# Mutations in a minibinder against a stress-response A/B barrel protein

The target was a stress-response A/B barrel domain-containing protein from leotiomyceta.

Target sequence: MDLTASKNFIVDVNNHPQKTCERMLALKDKCVHHTSKQPYIKSTSGGKDNSPEGIQSGMTHAFIVEFESAADRDYYVQSDPSHLAFVKTLDGLVEKVQVIDFTDGVL

Starting binder sequence: NEEEEFEGLTVIAELREEEDENGRRRRTLTLAYMPEYDVFILFLEDGDGNLLRAKAIDREELPAFLAQ

This is the structural model for those sequences.
Amino acid sequence: MDLTASKNFIVDVNNHPQKTCERMLALKDKCVHHTSKQPYIKSTSGGKDNSPEGIQSGMTHAFIVEFESAADRDYYVQSDPSHLAFVKTLDGLVEKVQVIDFTDGVL
Amino acid sequence: NEEEEFEGLTVIAELREEEDENGRRRRTLTLAYMPEYDVFILFLEDGDGNLLRAKAIDREELPAFLAQ
Repeated sequence: MDLTASKNFIVDVNNHPQKTCERMLALKDKCVHHTSKQPYIKSTSGGKDNSPEGIQSGMTHAFIVEFESAADRDYYVQSDPSHLAFVKTLDGLVEKVQVIDFTDGVL
Repeated sequence: NEEEEFEGLTVIAELREEEDENGRRRRTLTLAYMPEYDVFILFLEDGDGNLLRAKAIDREELPAFLAQ
């Protein structure tokens, strides 16, 4: 069983980042496979940066979404209507998004 | 269509249904609306109801898209 974790960074939302962050975290409950209607996101976590190291490069928030498989991650990215709608709402609300996907232990 | 009442998704219309030479449903293109996000979703399904493709469309884009 392949396990894939994704990191998503939201850089600066204009004046009201709370709603965007809440929507990002809500995807765990809203994202389901189209036919089965079953949730497939293993876990979601994230929040506002509080690192004292000073090397955040302007990033303000970080989120991690975990999947049971690469296939679930691919569906999330390419097809899931809730995720696609969320991404659409980001137009004009965030300055920058960076994504890094990885499999735990694969270096 | 009638099962799309979860997660705030509302089916608006079936825009196109393609059939094979035996009259069996092959592909269906559906327009839906997600009021929570004020975003429209076009989704294409095969004859078994599997999602082949989806696209999010904001309200501003919709008239031009539908005019095609």

Every structure and outcome here came from computation, and none was measured in an assay.

## The binder's sheet, loops and first helix

The first design, E7V/A32S/M34D/Y37S, was predicted to weaken binding greatly. In the starting binder, loop residue Y37 lay against target R23, A85, F86 and T89, and M34 in strand 2 covered target S82 and A85. The mutant could not be placed reliably on the target. Losing the ring and putting a charge in place of methionine were plausible causes, though the four mutations could not be separated.

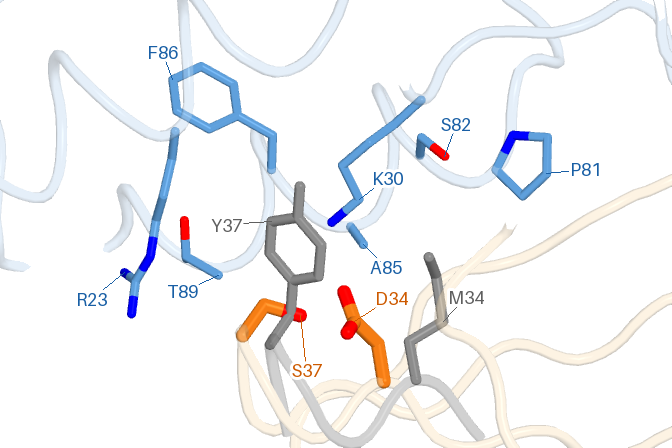
Y37S and M34D near target R23, S82, A85, F86 and T89, with old side chains gray, new ones orange and target residues blue. In every panel, a dashed line is a polar contact in that particular model; the discussion ignores those that don't recur across predictions.

F43L/A54L was expected to hurt. In strand 3, binder F43 had rested on target H34, which the smaller leucine hardly reached. In strand 4, L54 extended the alanine's contact with target S79 to P81 and L84, while binder I41 lost its hold on P81. The added bulk may simply have displaced a neighbor's packing.

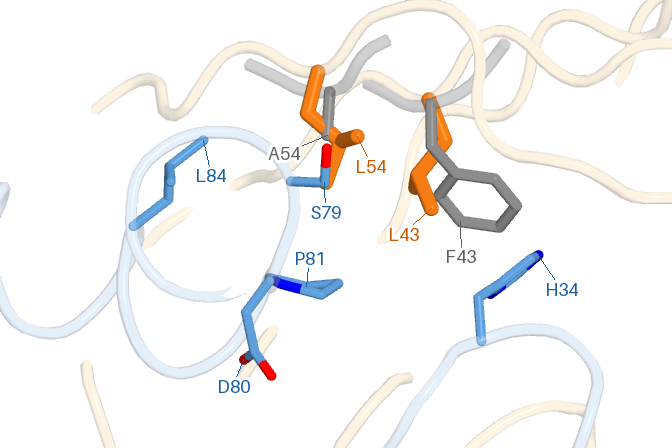
A54L and F43L with target H34, S79, P81 and L84.

Weaker binding was also predicted for E7G/I57Q. Binder E7 in helix 1 had only grazed target K30, as I57 in strand 4 had grazed target K88, yet the mutant had no dependable bound position. Such marginal contacts did not explain the result. Glycine may have destabilized the helix, or glutamine may have supported the fold less well than isoleucine.

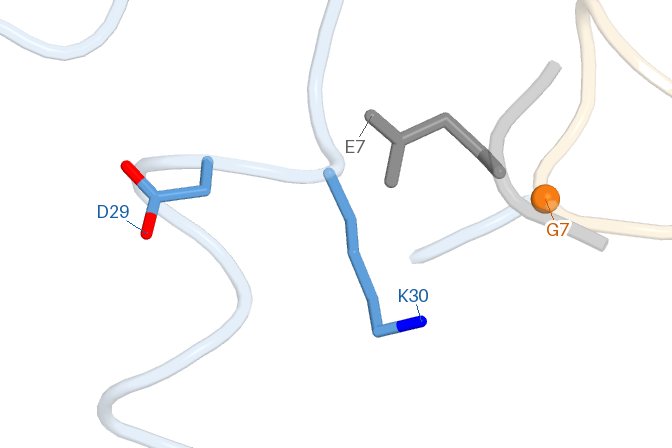
E7G beside target D29 and K30.

I41Y/A54Q left predicted binding about the same. In strand 3, binder Y41 kept the isoleucine's contact with target P81 and added a hydrogen bond to the backbone of S79. Binder Q54 stayed against target S79 and hydrogen-bonded to it and to the Q78 backbone. These bonds may only have repaid the cost of taking polar groups out of water. The mutations were not kept.

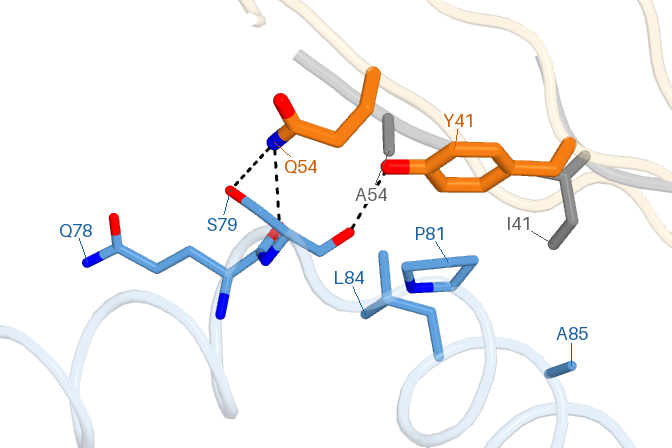
A54Q and I41Y with target Q78, S79 and P81.

E4Q/E7Y/Y37W/E45M was predicted to weaken binding. Binder W37 retained the tyrosine's partners and reached target L27 and K30, Y7 also settled on K30, and position 4 remained out of contact. However, M45 could only lean on target H34, where glutamate had made a hydrogen bond. Binder F43 also left H34, and E36 lost its backbone hydrogen bond to target R23. The extra hydrophobic surface apparently did not cover these losses.

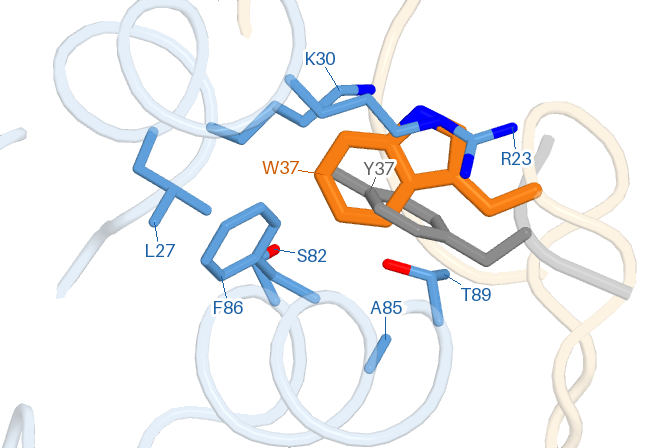
Y37W among target R23, L27, K30, A85, F86 and T89.

The pair E4V/L51V was expected to hurt as well, and gave no trustworthy model of the complex. Binder loop residue L51 had touched target H34 and Y75, whereas E4 had no lasting partner. Valine may have been too short at position 51, but its branched side chain also suits helices poorly and could have disturbed helix 1 at position 4.

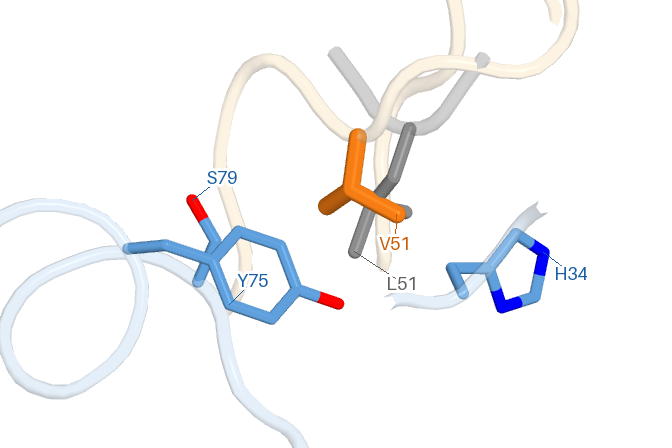
L51V near target H34, Y75 and S79.

L9Y/K55E made no appreciable difference to predicted binding and was not carried forward. Binder loop residue L9 had sat on target P81, while the tyrosine only brushed target H34 and K37. Binder F43 picked up contact with P81, perhaps compensating. Position 55 in strand 4 stayed at the fringe of target L84 with either charge.

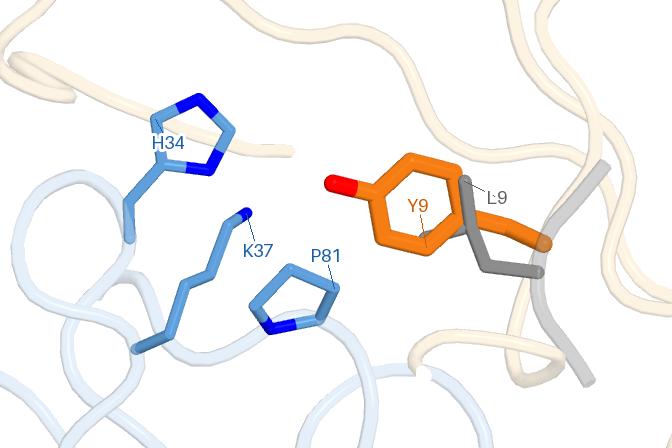
L9Y with target H34, K37 and P81.

For E7Q/L9A/A54V/A56N, the prediction was weaker binding. Binder Q7 hydrogen-bonded to target D80, S82 and the K30 backbone, V54 spread onto target P81 and L84, and N56 bonded to the L84 backbone. Against these gains, A9 and I41 no longer met target P81, and F43 came off H34. The new polar contacts seemed a poor exchange for that packing. The starting binder remained the parent sequence.

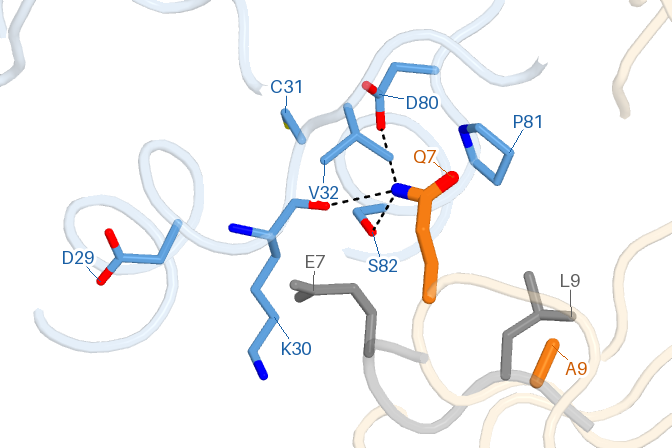
E7Q and L9A near target K30, V32, D80, P81 and S82.

## The loop at positions 36 and 37 and the binder's N-terminus

E36D/Y37F was predicted to strengthen binding, and this design became the parent sequence. The shorter D36 preserved the salt bridge to target K30 and the backbone hydrogen bond to R23, and now also lay against K30. Binder F37 kept the ring's contacts with target R23, A85, F86 and T89 and added K30. The tyrosine hydroxyl thus looked dispensable on this largely nonpolar patch, although neither mutation was tested alone.

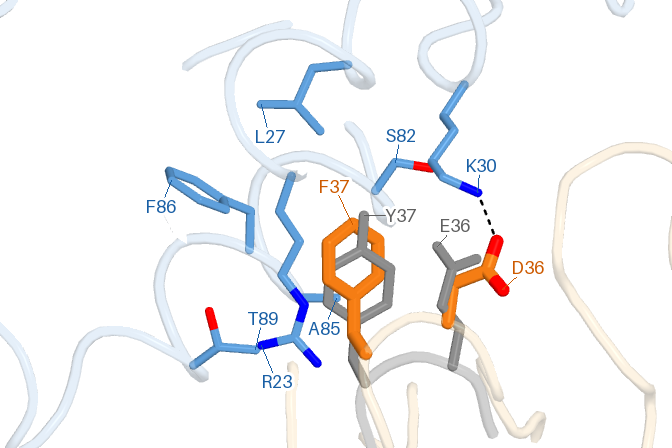
Y37F and E36D with target R23, K30, A85, F86 and T89.

E3F/F6E/E7A/R16E was expected to help, and all four mutations were carried forward. Binder E3 had made no steady contact, but F3 nestled among target V32, H33, H34, K37 and P81. Position 6 moved from target K37 to V32, and A7 gave up the salt bridge that E7 had formed with K37 in the parent sequence. Position 16 stayed away from the target. The new aromatic anchor was the likeliest contributor, though this design did not isolate it.

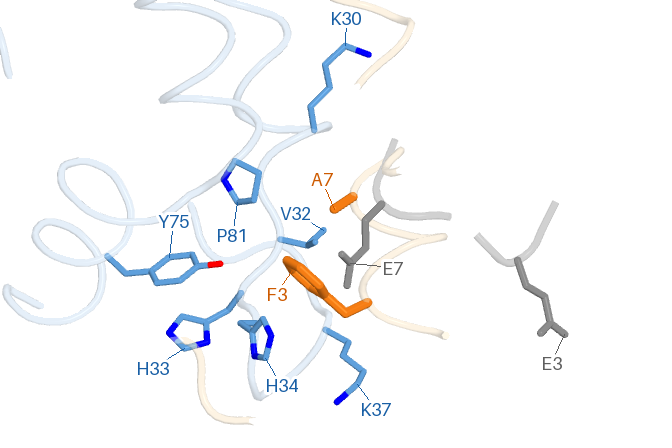
E3F and E7A near target V32, H33, H34, K37 and P81, with the old binder laid onto the new pose.

F37L/E45A was predicted to weaken binding sharply. Binder L37 still touched target R23, A85 and T89, but lost the ring's contacts with K30, S82 and F86. In strand 3, A45 gave up both the hydrogen bond and the packing that glutamate had made with target H34. Binder F3 also slipped off target V32 and H33, suggesting that both ends of the interface had loosened.

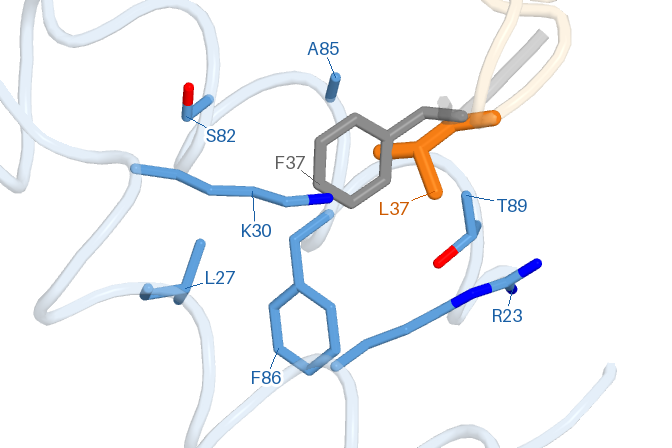
F37L among target R23, K30, S82, A85, F86 and T89.

T10I/M34N/D36K/F37T was expected to hurt badly, and no credible bound arrangement emerged. In the parent sequence, T10 had no regular target partner, M34 covered target P81 and S82, and D36 paired with K30. Lysine at position 36 would have set like charges together, while threonine removed the broadly packed F37 ring. Either could have contributed, as could the more polar N34.

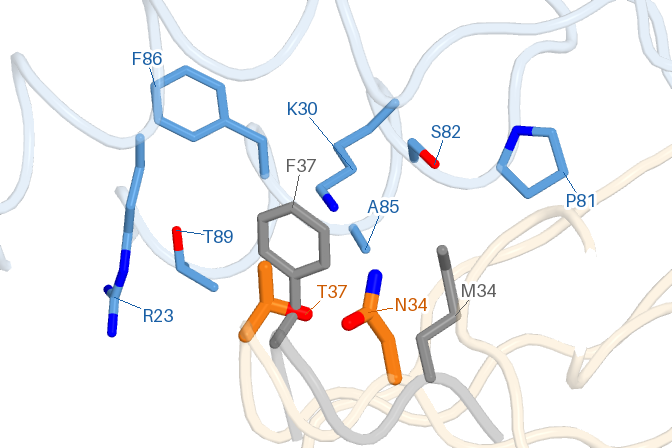
F37T and M34N with target K30, P81, S82, A85, F86 and T89.

Much weaker binding was likewise predicted for F3E/F37T/N50R/E61D. Binder E3 abandoned the patch around target V32, and T37 held on to target T89 alone. In helix 2, the shorter D61 lost the salt bridge to target K88, while loop residue R50 merely skimmed target T35. Removing both aromatic anchors at once probably accounted for much of the decline.

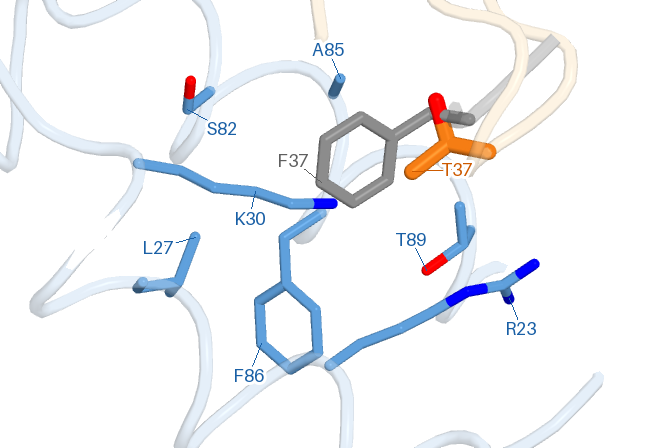
F37T near target R23, K30, A85, F86 and T89.

## The target patch between V32 and Y75

The single mutation F3W was predicted to strengthen binding and entered the parent sequence. Binder W3 stayed against target V32, H34, K37 and P81, though no longer H33, and gained hydrogen bonds to the V32 backbone and to Y75. Unlike phenylalanine, tryptophan combines a broad ring with an NH donor, which appeared to suit a hydrophobic site edged with polar groups. Here the gain could be assigned to one mutation.

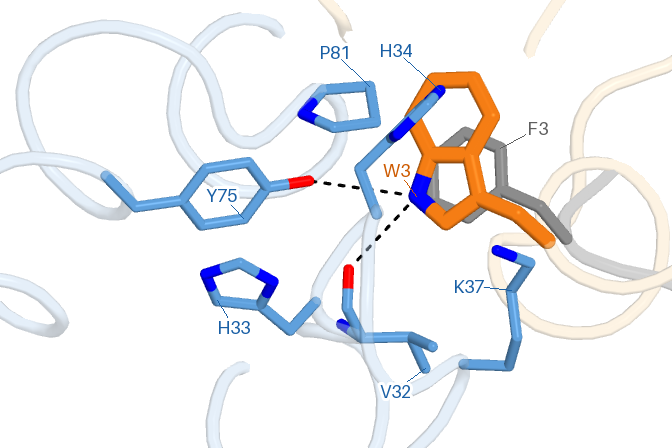
F3W among target V32, H33, H34, K37, Y75 and P81.

W3F/I41V was expected to hurt severely. Returning to phenylalanine restored contact with target H33 but removed the hydrogen bonds to V32 and Y75. Binder V41 still met target P81, while L9 no longer did. Because the loss was larger than the earlier gain from F3W, trimming I41 probably carried its own cost, perhaps through looser packing around the proline.

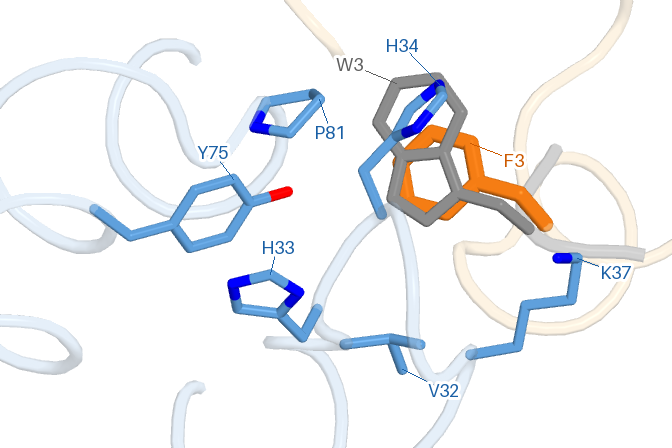
W3F with target V32, H33, H34, Y75 and P81.

W3F/I12L was predicted to weaken binding. Binder position 12 in strand 1 made no lasting target contact as either residue, and F3 again lacked the tryptophan's hydrogen bonds. A new backbone hydrogen bond from binder G49 to target H34 did not make up the difference. The outcome was consistent with simply undoing F3W, and the parent sequence kept W3.

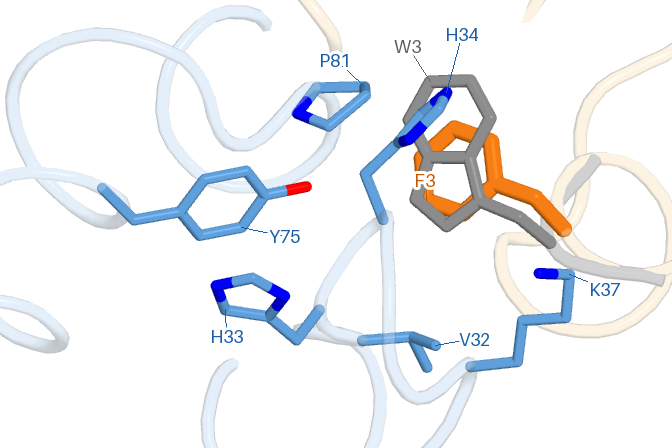
W3F beside target V32, H34, K37 and Y75.

## The whole interface

The best design came from the F3W step and carried E3W/F6E/E7A/R16E/E36D/Y37F relative to the start. It was predicted to bind much more strongly than the starting binder, with a confidently modelled interface.

Final binder sequence: NEWEEEAGLTVIAELEEEEDENGRRRRTLTLAYMPDFDVFILFLEDGDGNLLRAKAIDREELPAFLAQ

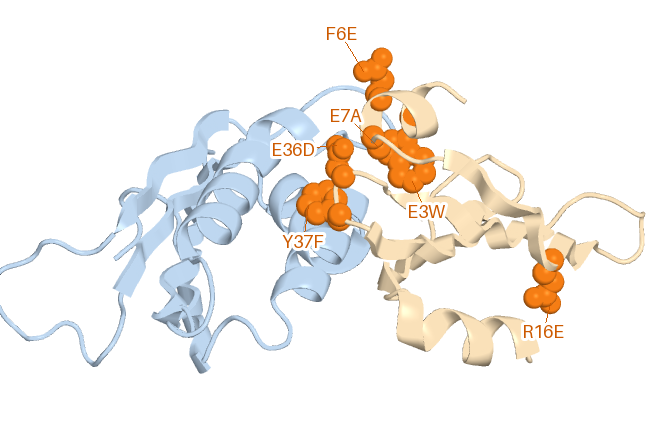
The final complex, with the target pale blue, the binder pale orange and side chains that differ from the start as orange spheres.

The predictions favored two aromatic anchors on the binder. At position 3, the best supported choice was tryptophan, which packed between target V32, H34, K37 and P81 and hydrogen-bonded to V32 and Y75. At position 37 they favored phenylalanine against target K30, S82, A85, F86 and T89, with an acidic residue at position 36 paired to K30.

Between the anchors, the favored binder surrounded target P81 with hydrophobic L9, M34 and I41, and met target H34 with the E45 hydrogen bond and L51 packing. Small A54 and A56 lay against target S79, L84 and K88, and E61 formed a salt bridge with K88.

The predictions disfavored designs that removed either ring, put a positive charge at position 36, shortened I41 or L51, or replaced E45 with a nonpolar residue, although all of these were tested alongside other mutations. Extra bulk or hydrogen bonds around positions 54 and 56 brought no predicted benefit in the combinations tried, and were best avoided where existing packing was lost.